Fitting a minibinder to the helices of a phasin

A protein surface rich in leucine, alanine and aromatic rings offers few charges for a partner to steer by, and one oily patch can look much like the next. That was the problem facing a 93-residue minibinder at a largely helical site on a phasin from Hyphomicrobiales. All structures and binding outcomes here were predicted, not measured.

The target sequence, possibly one domain of the protein: MAEINPSAENIREMLTEALARLRKANEEYFELLERGLSSSPLPIADQAKQFCSFMQRNASATFDFGDKLVQARDVQDALKLQSEFFQGQMQALTDQARSMGESAMKAATGAFTPKN

The starting binder: SKEVVKAIKDFIEIVIDLLKKLIDFFDGDDSNEDVKKTLKSLLKKLEKKEKDLEENPDDNVERVPFPFPEVIPILREPLRVAVIALLKDEDDD

Each variant was made from the best design up to that point, called the parent sequence.

The first variant put isoleucine in place of Pro67 and histidine in place of Phe68, in a binder loop where the proline lay against target Tyr29 and the phenylalanine against target Phe30 and Met55. Following these changes, the complex was predicted to be far less stable. No reliable pose emerged, perhaps because the loop had lost proline's stiffness.

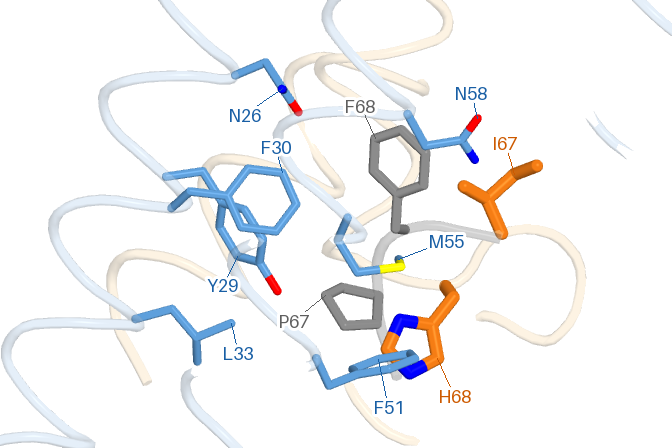
Isoleucine in place of Pro67 and histidine in place of Phe68, overlaid on the parent pose, with old side chains gray, new ones orange and target residues, including Tyr29, Phe30 and Met55, blue. Each close-up shows one of several predicted models, with close polar atoms joined by dashes; the text goes by what most predictions agree on, which may be fewer bonds.

Next came aspartate in place of Leu22, proline in place of Val83 and arginine in place of Ile84. The leucine, in helix 1, met target Met14 and Leu15; in helix 3, the valine met target Leu69 and Val70, and the isoleucine grazed target Ala78 and Leu79. Introduced into this binder, the trio was a major setback for predicted binding. The pose was uncertain, but a charge among oily groups and a proline within a helix were both plausible causes.

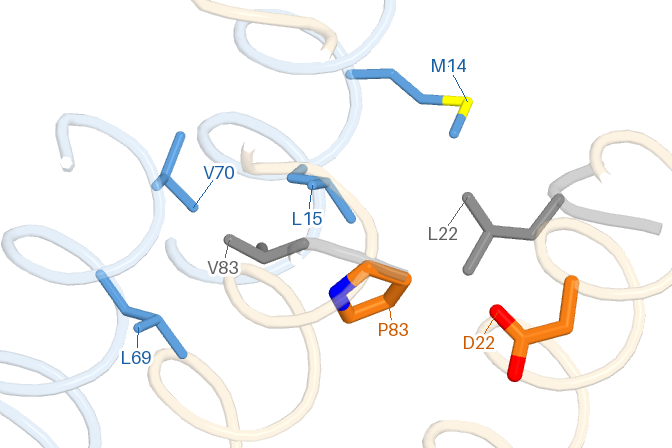
Aspartate in place of Leu22 and proline in place of Val83, overlaid on the parent pose near target Met14, Leu15, Leu69 and Val70.

Another variant carried tyrosine in place of Glu3, isoleucine in place of Val64 and glutamine in place of Leu79. The glutamate, in helix 1, touched target Leu32, the loop valine had no steady partner, and the leucine, in helix 3, rested on target Leu15, Leu19 and Gly66. This variant was expected to bind far less strongly than the parent sequence. It could not be placed reliably, possibly because glutamine's amide suited that nonpolar patch poorly.

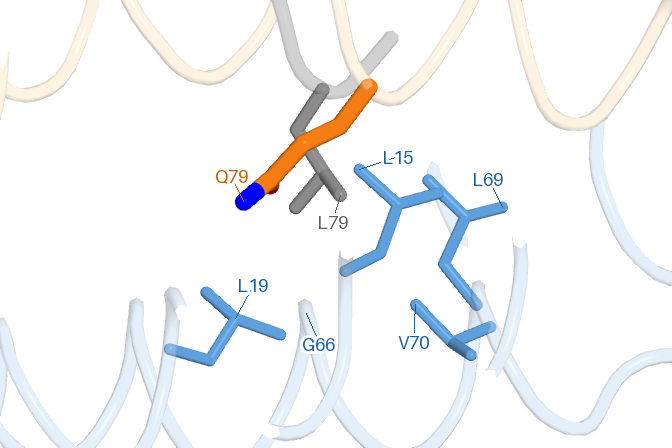
Glutamine in place of Leu79, beside target Leu15, Leu19 and Gly66.

Glutamine in place of Phe68 was then paired with valine in place of Arg80, removing the loop's ring from target Phe30 and Met55 and a helix 3 charge from beside target Gln82. With these changes, the modelled complex was more stable, and both were carried forward. Gln68 only brushed target Tyr29, but Val80 reached target Phe65 and Leu69 as well as Gln82, and binder Arg76 also met that phenylalanine. Better nonpolar packing along helix 3 may have outweighed the lost ring.

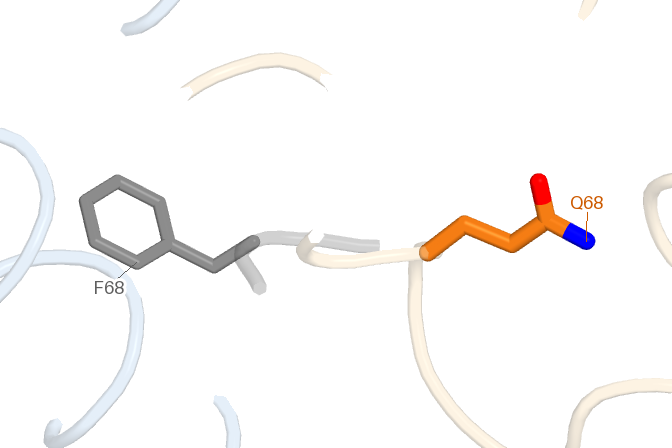
Glutamine in place of Phe68, with the old binder overlaid on the new pose and no target residue close enough to draw.

Helix 3 next received tyrosine in place of Val83, serine in place of Ile84 and arginine in place of Lys88. The valine sat against target Leu69, while the other two skimmed the surface around target Val75. These changes were a severe setback for computed binding. No dependable pose resulted; tyrosine may have been too bulky for valine's space.

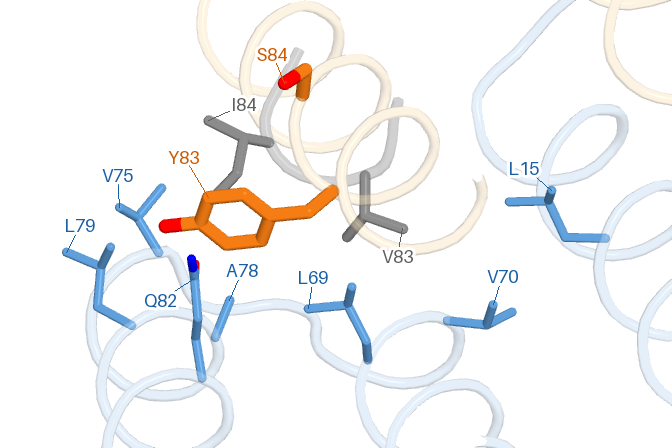
Tyrosine in place of Val83 and serine in place of Ile84, near target Leu69, Val70, Ala78 and Leu79.

The sixth variant had glutamate in place of Ile14, methionine in place of Leu18 and methionine in place of Lys88. In helix 1, the isoleucine touched target Arg21 and Leu22, and the leucine target Met14, Leu15 and Ala18; the lysine grazed target Val75. The variant was predicted to bind about as strongly as the parent sequence, which was retained. Met18 kept the same partners, as a flexible nonpolar substitute might, and Met88 stayed marginal. Glu14 held only target Leu22, forming no salt bridge to the neighbouring arginine.

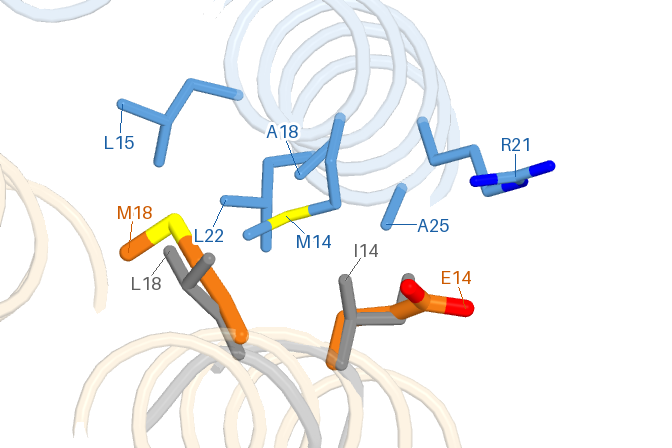
Glutamate in place of Ile14 and methionine in place of Leu18, facing target Met14, Leu15, Arg21 and Leu22.

Then came phenylalanine in place of Leu22, alanine in place of Phe66 and isoleucine in place of Leu87. Binder Leu22 touched target Ile11, Met14 and Leu15, the loop's Phe66 met target Phe51, and Leu87 in helix 3 met target Ala72, Asp74 and Val75. Afterward, the predicted complex was much less stable. Three nonpolar contacts had been reshaped at once, and without a trustworthy pose none could be singled out.

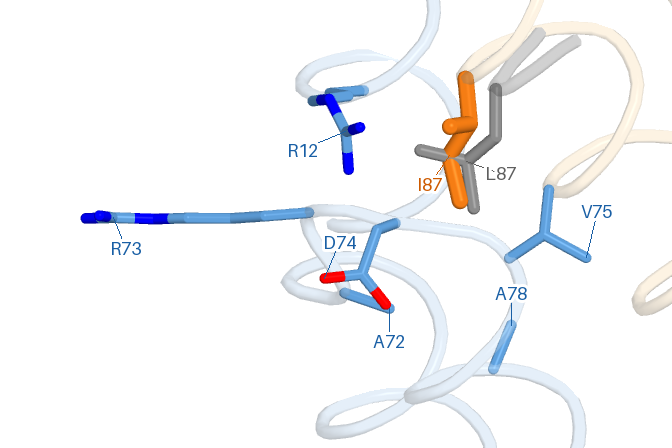
Isoleucine in place of Leu87, beside target Ala72, Asp74 and Val75.

Helix 1 took isoleucine in place of Val15, asparagine in place of Leu22 and leucine in place of Phe25. The valine touched the target's own Leu22, while the other two together covered target Ser7, Ile11, Met14 and Leu15. In this binder, the combination was a large setback for modelled binding. No clear pose was found, and polar asparagine on an oily surface was one likely contributor.

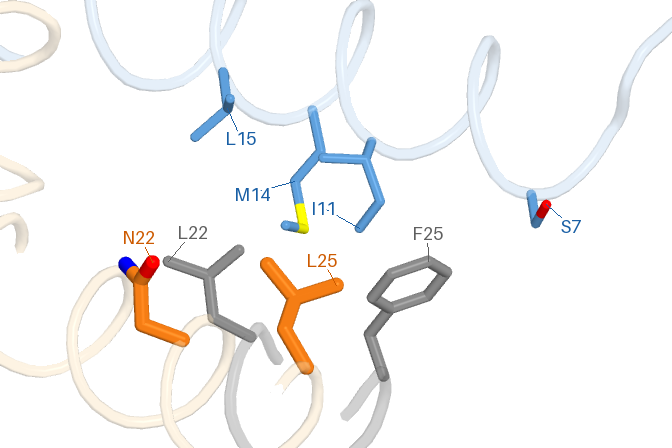
Asparagine in place of Leu22 and leucine in place of Phe25, overlaid on the parent pose near target Ser7, Ile11, Met14 and Leu15.

The ninth variant put leucine in place of Ile14, isoleucine in place of Val83 and histidine in place of Ile84. Ile14 lay on target Arg21 and Leu22 and Val83 on target Leu69, while Ile84 only brushed target Val75, Ala78 and Leu79. It was predicted to bind more strongly than the parent sequence, and replaced it. Leu14 stayed on target Leu22, Ile83 spanned target Leu69 and Val70, and His84 leaned on target Leu79 while hydrogen bonding to target Gln82. Fuller packing and a polar partnership probably helped, though no change was tested alone.

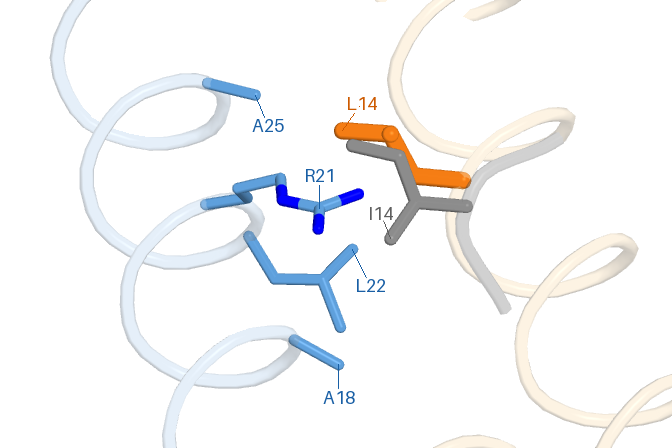
Leucine in place of Ile14, near target Ala18, Arg21, Leu22 and Ala25.

Proline in place of Glu3, leucine in place of Phe11 and proline in place of Asp30 followed. The glutamate touched target Leu32, the helix 1 phenylalanine met target Leu22, Asn26 and Phe63, and the loop aspartate had no lasting contact. Following these changes, the computed complex was more stable, and all three were kept. Leu11 settled on target Ala25 and Asn26, and binder Ile72 gained target Asn26 and Ala59. The smaller leucine may have made room for it, while the prolines, with little or no target contact, could have acted through the backbone.

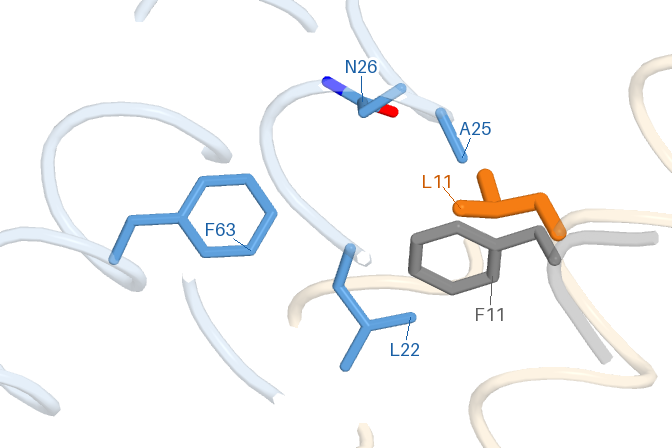
Leucine in place of Phe11, among target Leu22, Ala25, Asn26 and Phe63.

The next changes were proline in place of Val4, arginine in place of Glu13 and isoleucine in place of Leu87. Early in helix 1, the valine touched target Tyr29 and Leu32; the glutamate had no steady partner, and the leucine met target Arg73, Asp74 and Val75. Together they were a major setback for predicted binding. Pro4 lost target Leu32, whereas Ile87 kept its neighbours and added target Ala72. These contacts did not explain so large a drop.

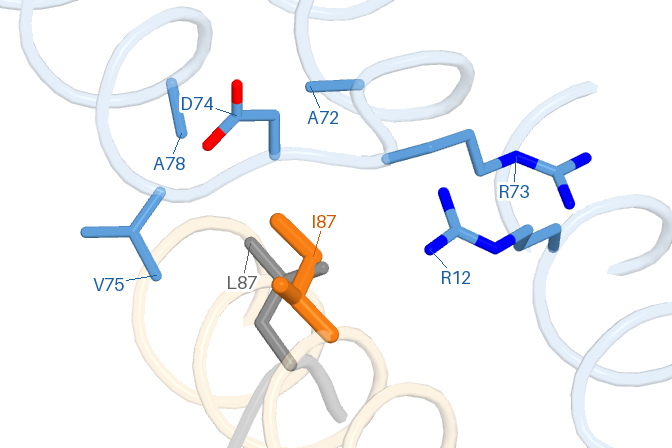
Isoleucine in place of Leu87, near target Ala72, Arg73, Asp74 and Val75.

Proline in place of Val4 was also combined with methionine in place of Ile72, a helix 3 residue touching target Asn26, Ala59, Thr62 and Phe63. This variant was expected to bind much less strongly than the parent sequence. The pose shifted: Pro4 only skimmed the target, Met72 lost target Asn26, and binder Val80 left target Gln82. Either branched side chain may have helped to seat the binder.

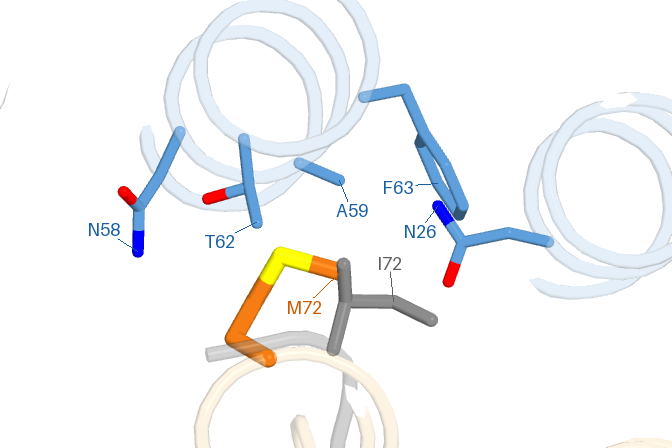
Methionine in place of Ile72, beside target Asn26, Ala59, Thr62 and Phe63.

Another variant used leucine in place of Ile8, glutamine in place of Leu87 and glutamine in place of Glu90. Ile8 in helix 1 touched target Tyr29, Leu87 covered target Arg73 through Val75, and Glu90 in helix 3 formed a salt bridge with target Arg12. After these changes, the modelled complex was far less stable. Leu8 kept its partner, but Gln87 made only glancing contacts and Gln90 offered the arginine just a hydrogen bond. Looser packing and the lost charge pair were likely costs.

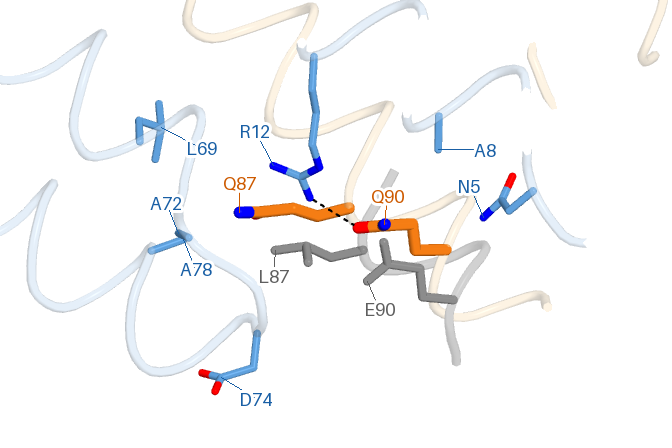
Glutamines in place of Leu87 and Glu90, near target Arg12, Ala72 and Asp74.

Tyrosine in place of Ile8 came with asparagine in place of Leu22, altering contacts with target Tyr29 and with target Met14 and Leu15, respectively. Introduced together, they were a severe setback for computed binding. The pose was unresolved; crowding by the new ring or loss of leucine's oily surface could have been responsible.

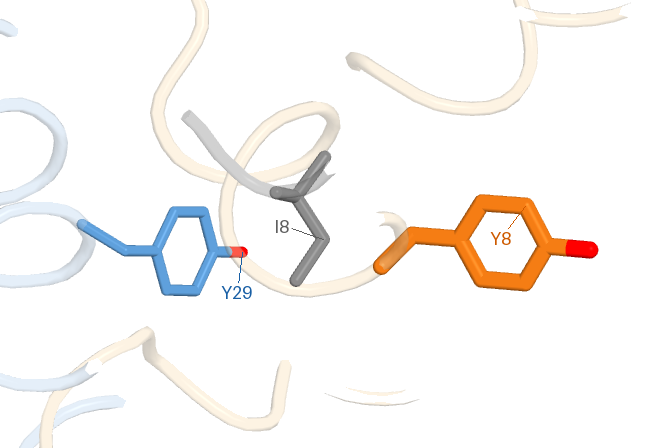
Tyrosine in place of Ile8, overlaid on the parent pose beside target Tyr29.

Next were valine in place of Ala7, leucine in place of Phe25 and valine in place of Ile72. The helix 1 alanine touched target Tyr29, the phenylalanine target Pro6 and Ile11, and the isoleucine target Asn26, Ala59, Thr62 and Phe63. The variant was predicted to bind far less strongly than the parent sequence. Val7 gained target Leu32 and Leu25 traded target Pro6 for Met14, while Val72 lost target Asn26 and Phe63. The two shortened side chains may have lacked the necessary reach.

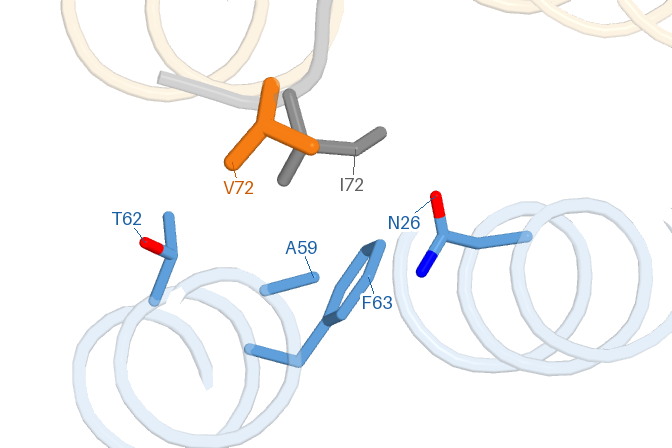
Valine in place of Ile72, facing target Asn26, Ala59, Thr62 and Phe63.

Phenylalanine in place of Lys21, which lay against target Met14 from helix 1, was paired with methionine in place of Ile72, on the patch around target Phe63. Following these changes, the predicted complex was much less stable. No credible pose was available to explain it, though the result fitted a preference for isoleucine's shape at binder position 72.

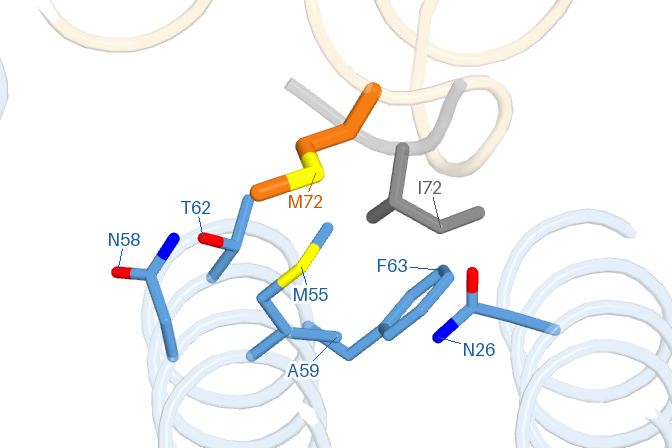
Methionine in place of Ile72, near target Asn26, Met55, Ala59 and Phe63.

A further variant carried isoleucine in place of Leu11, lysine in place of Leu18 and phenylalanine in place of Leu87. These leucines touched, in order, target Ala25 and Asn26, target Met14 and Leu15, and target Arg73 through Val75. The changes were a large setback for modelled binding. The binder found no convincing position, perhaps because lysine brought charge where nonpolar methionine had been tolerated, or because the ring fitted poorly.

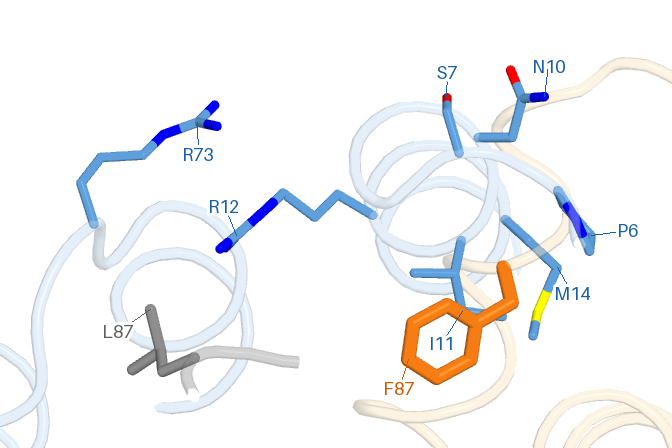
Phenylalanine in place of Leu87, overlaid on the parent pose with target Ile11, Arg12 and Arg73 among the residues drawn.

The best design was the tenth variant, predicted to bind far better than the start and with a confidently modelled interface. It had accumulated Pro3, Leu11, Leu14, Pro30, Gln68, Val80, Ile83 and His84.

Its sequence: SKPVVKAIKDLIELVIDLLKKLIDFFDGDPSNEDVKKTLKSLLKKLEKKEKDLEENPDDNVERVPFPQPEVIPILREPLVVAIHALLKDEDDD

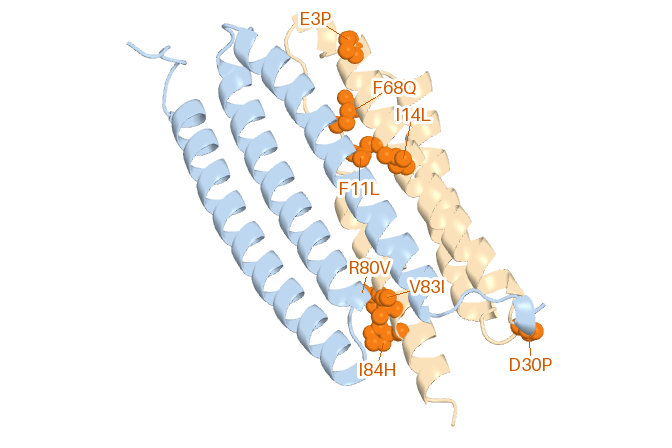
The whole final complex, with the target pale blue, the binder pale orange and side chains that differ from the start as orange spheres.

The predictions favored two binder helices with closely fitted nonpolar faces. On helix 1, Val4, Ala7 and Ile8 surrounded target Tyr29; Leu11, Leu14 and Val15 followed the stretch from target Arg21 to Asn26; Leu18 and Leu22 covered target Met14 and Leu15; and Phe25 reached target Pro6 and Ile11. On helix 3, they favored branched nonpolar side chains: Ile72 by target Phe63, Val80 and Ile83 around target Leu69, and Leu87 by target Val75. Polar groups fitted where they had partners, as His84 did with target Gln82 and Glu90 with target Arg12.

Because changes always came in groups, the cautions remained inferences. The predictions argued against charged or polar side chains at binder positions 18, 22, 79 and 87, proline at 4 or 83, and a large ring at 83. Being nonpolar was not enough, either: every variant that replaced binder Leu22, Phe25, Ile72 or Leu87, even conservatively, was predicted to bind far worse.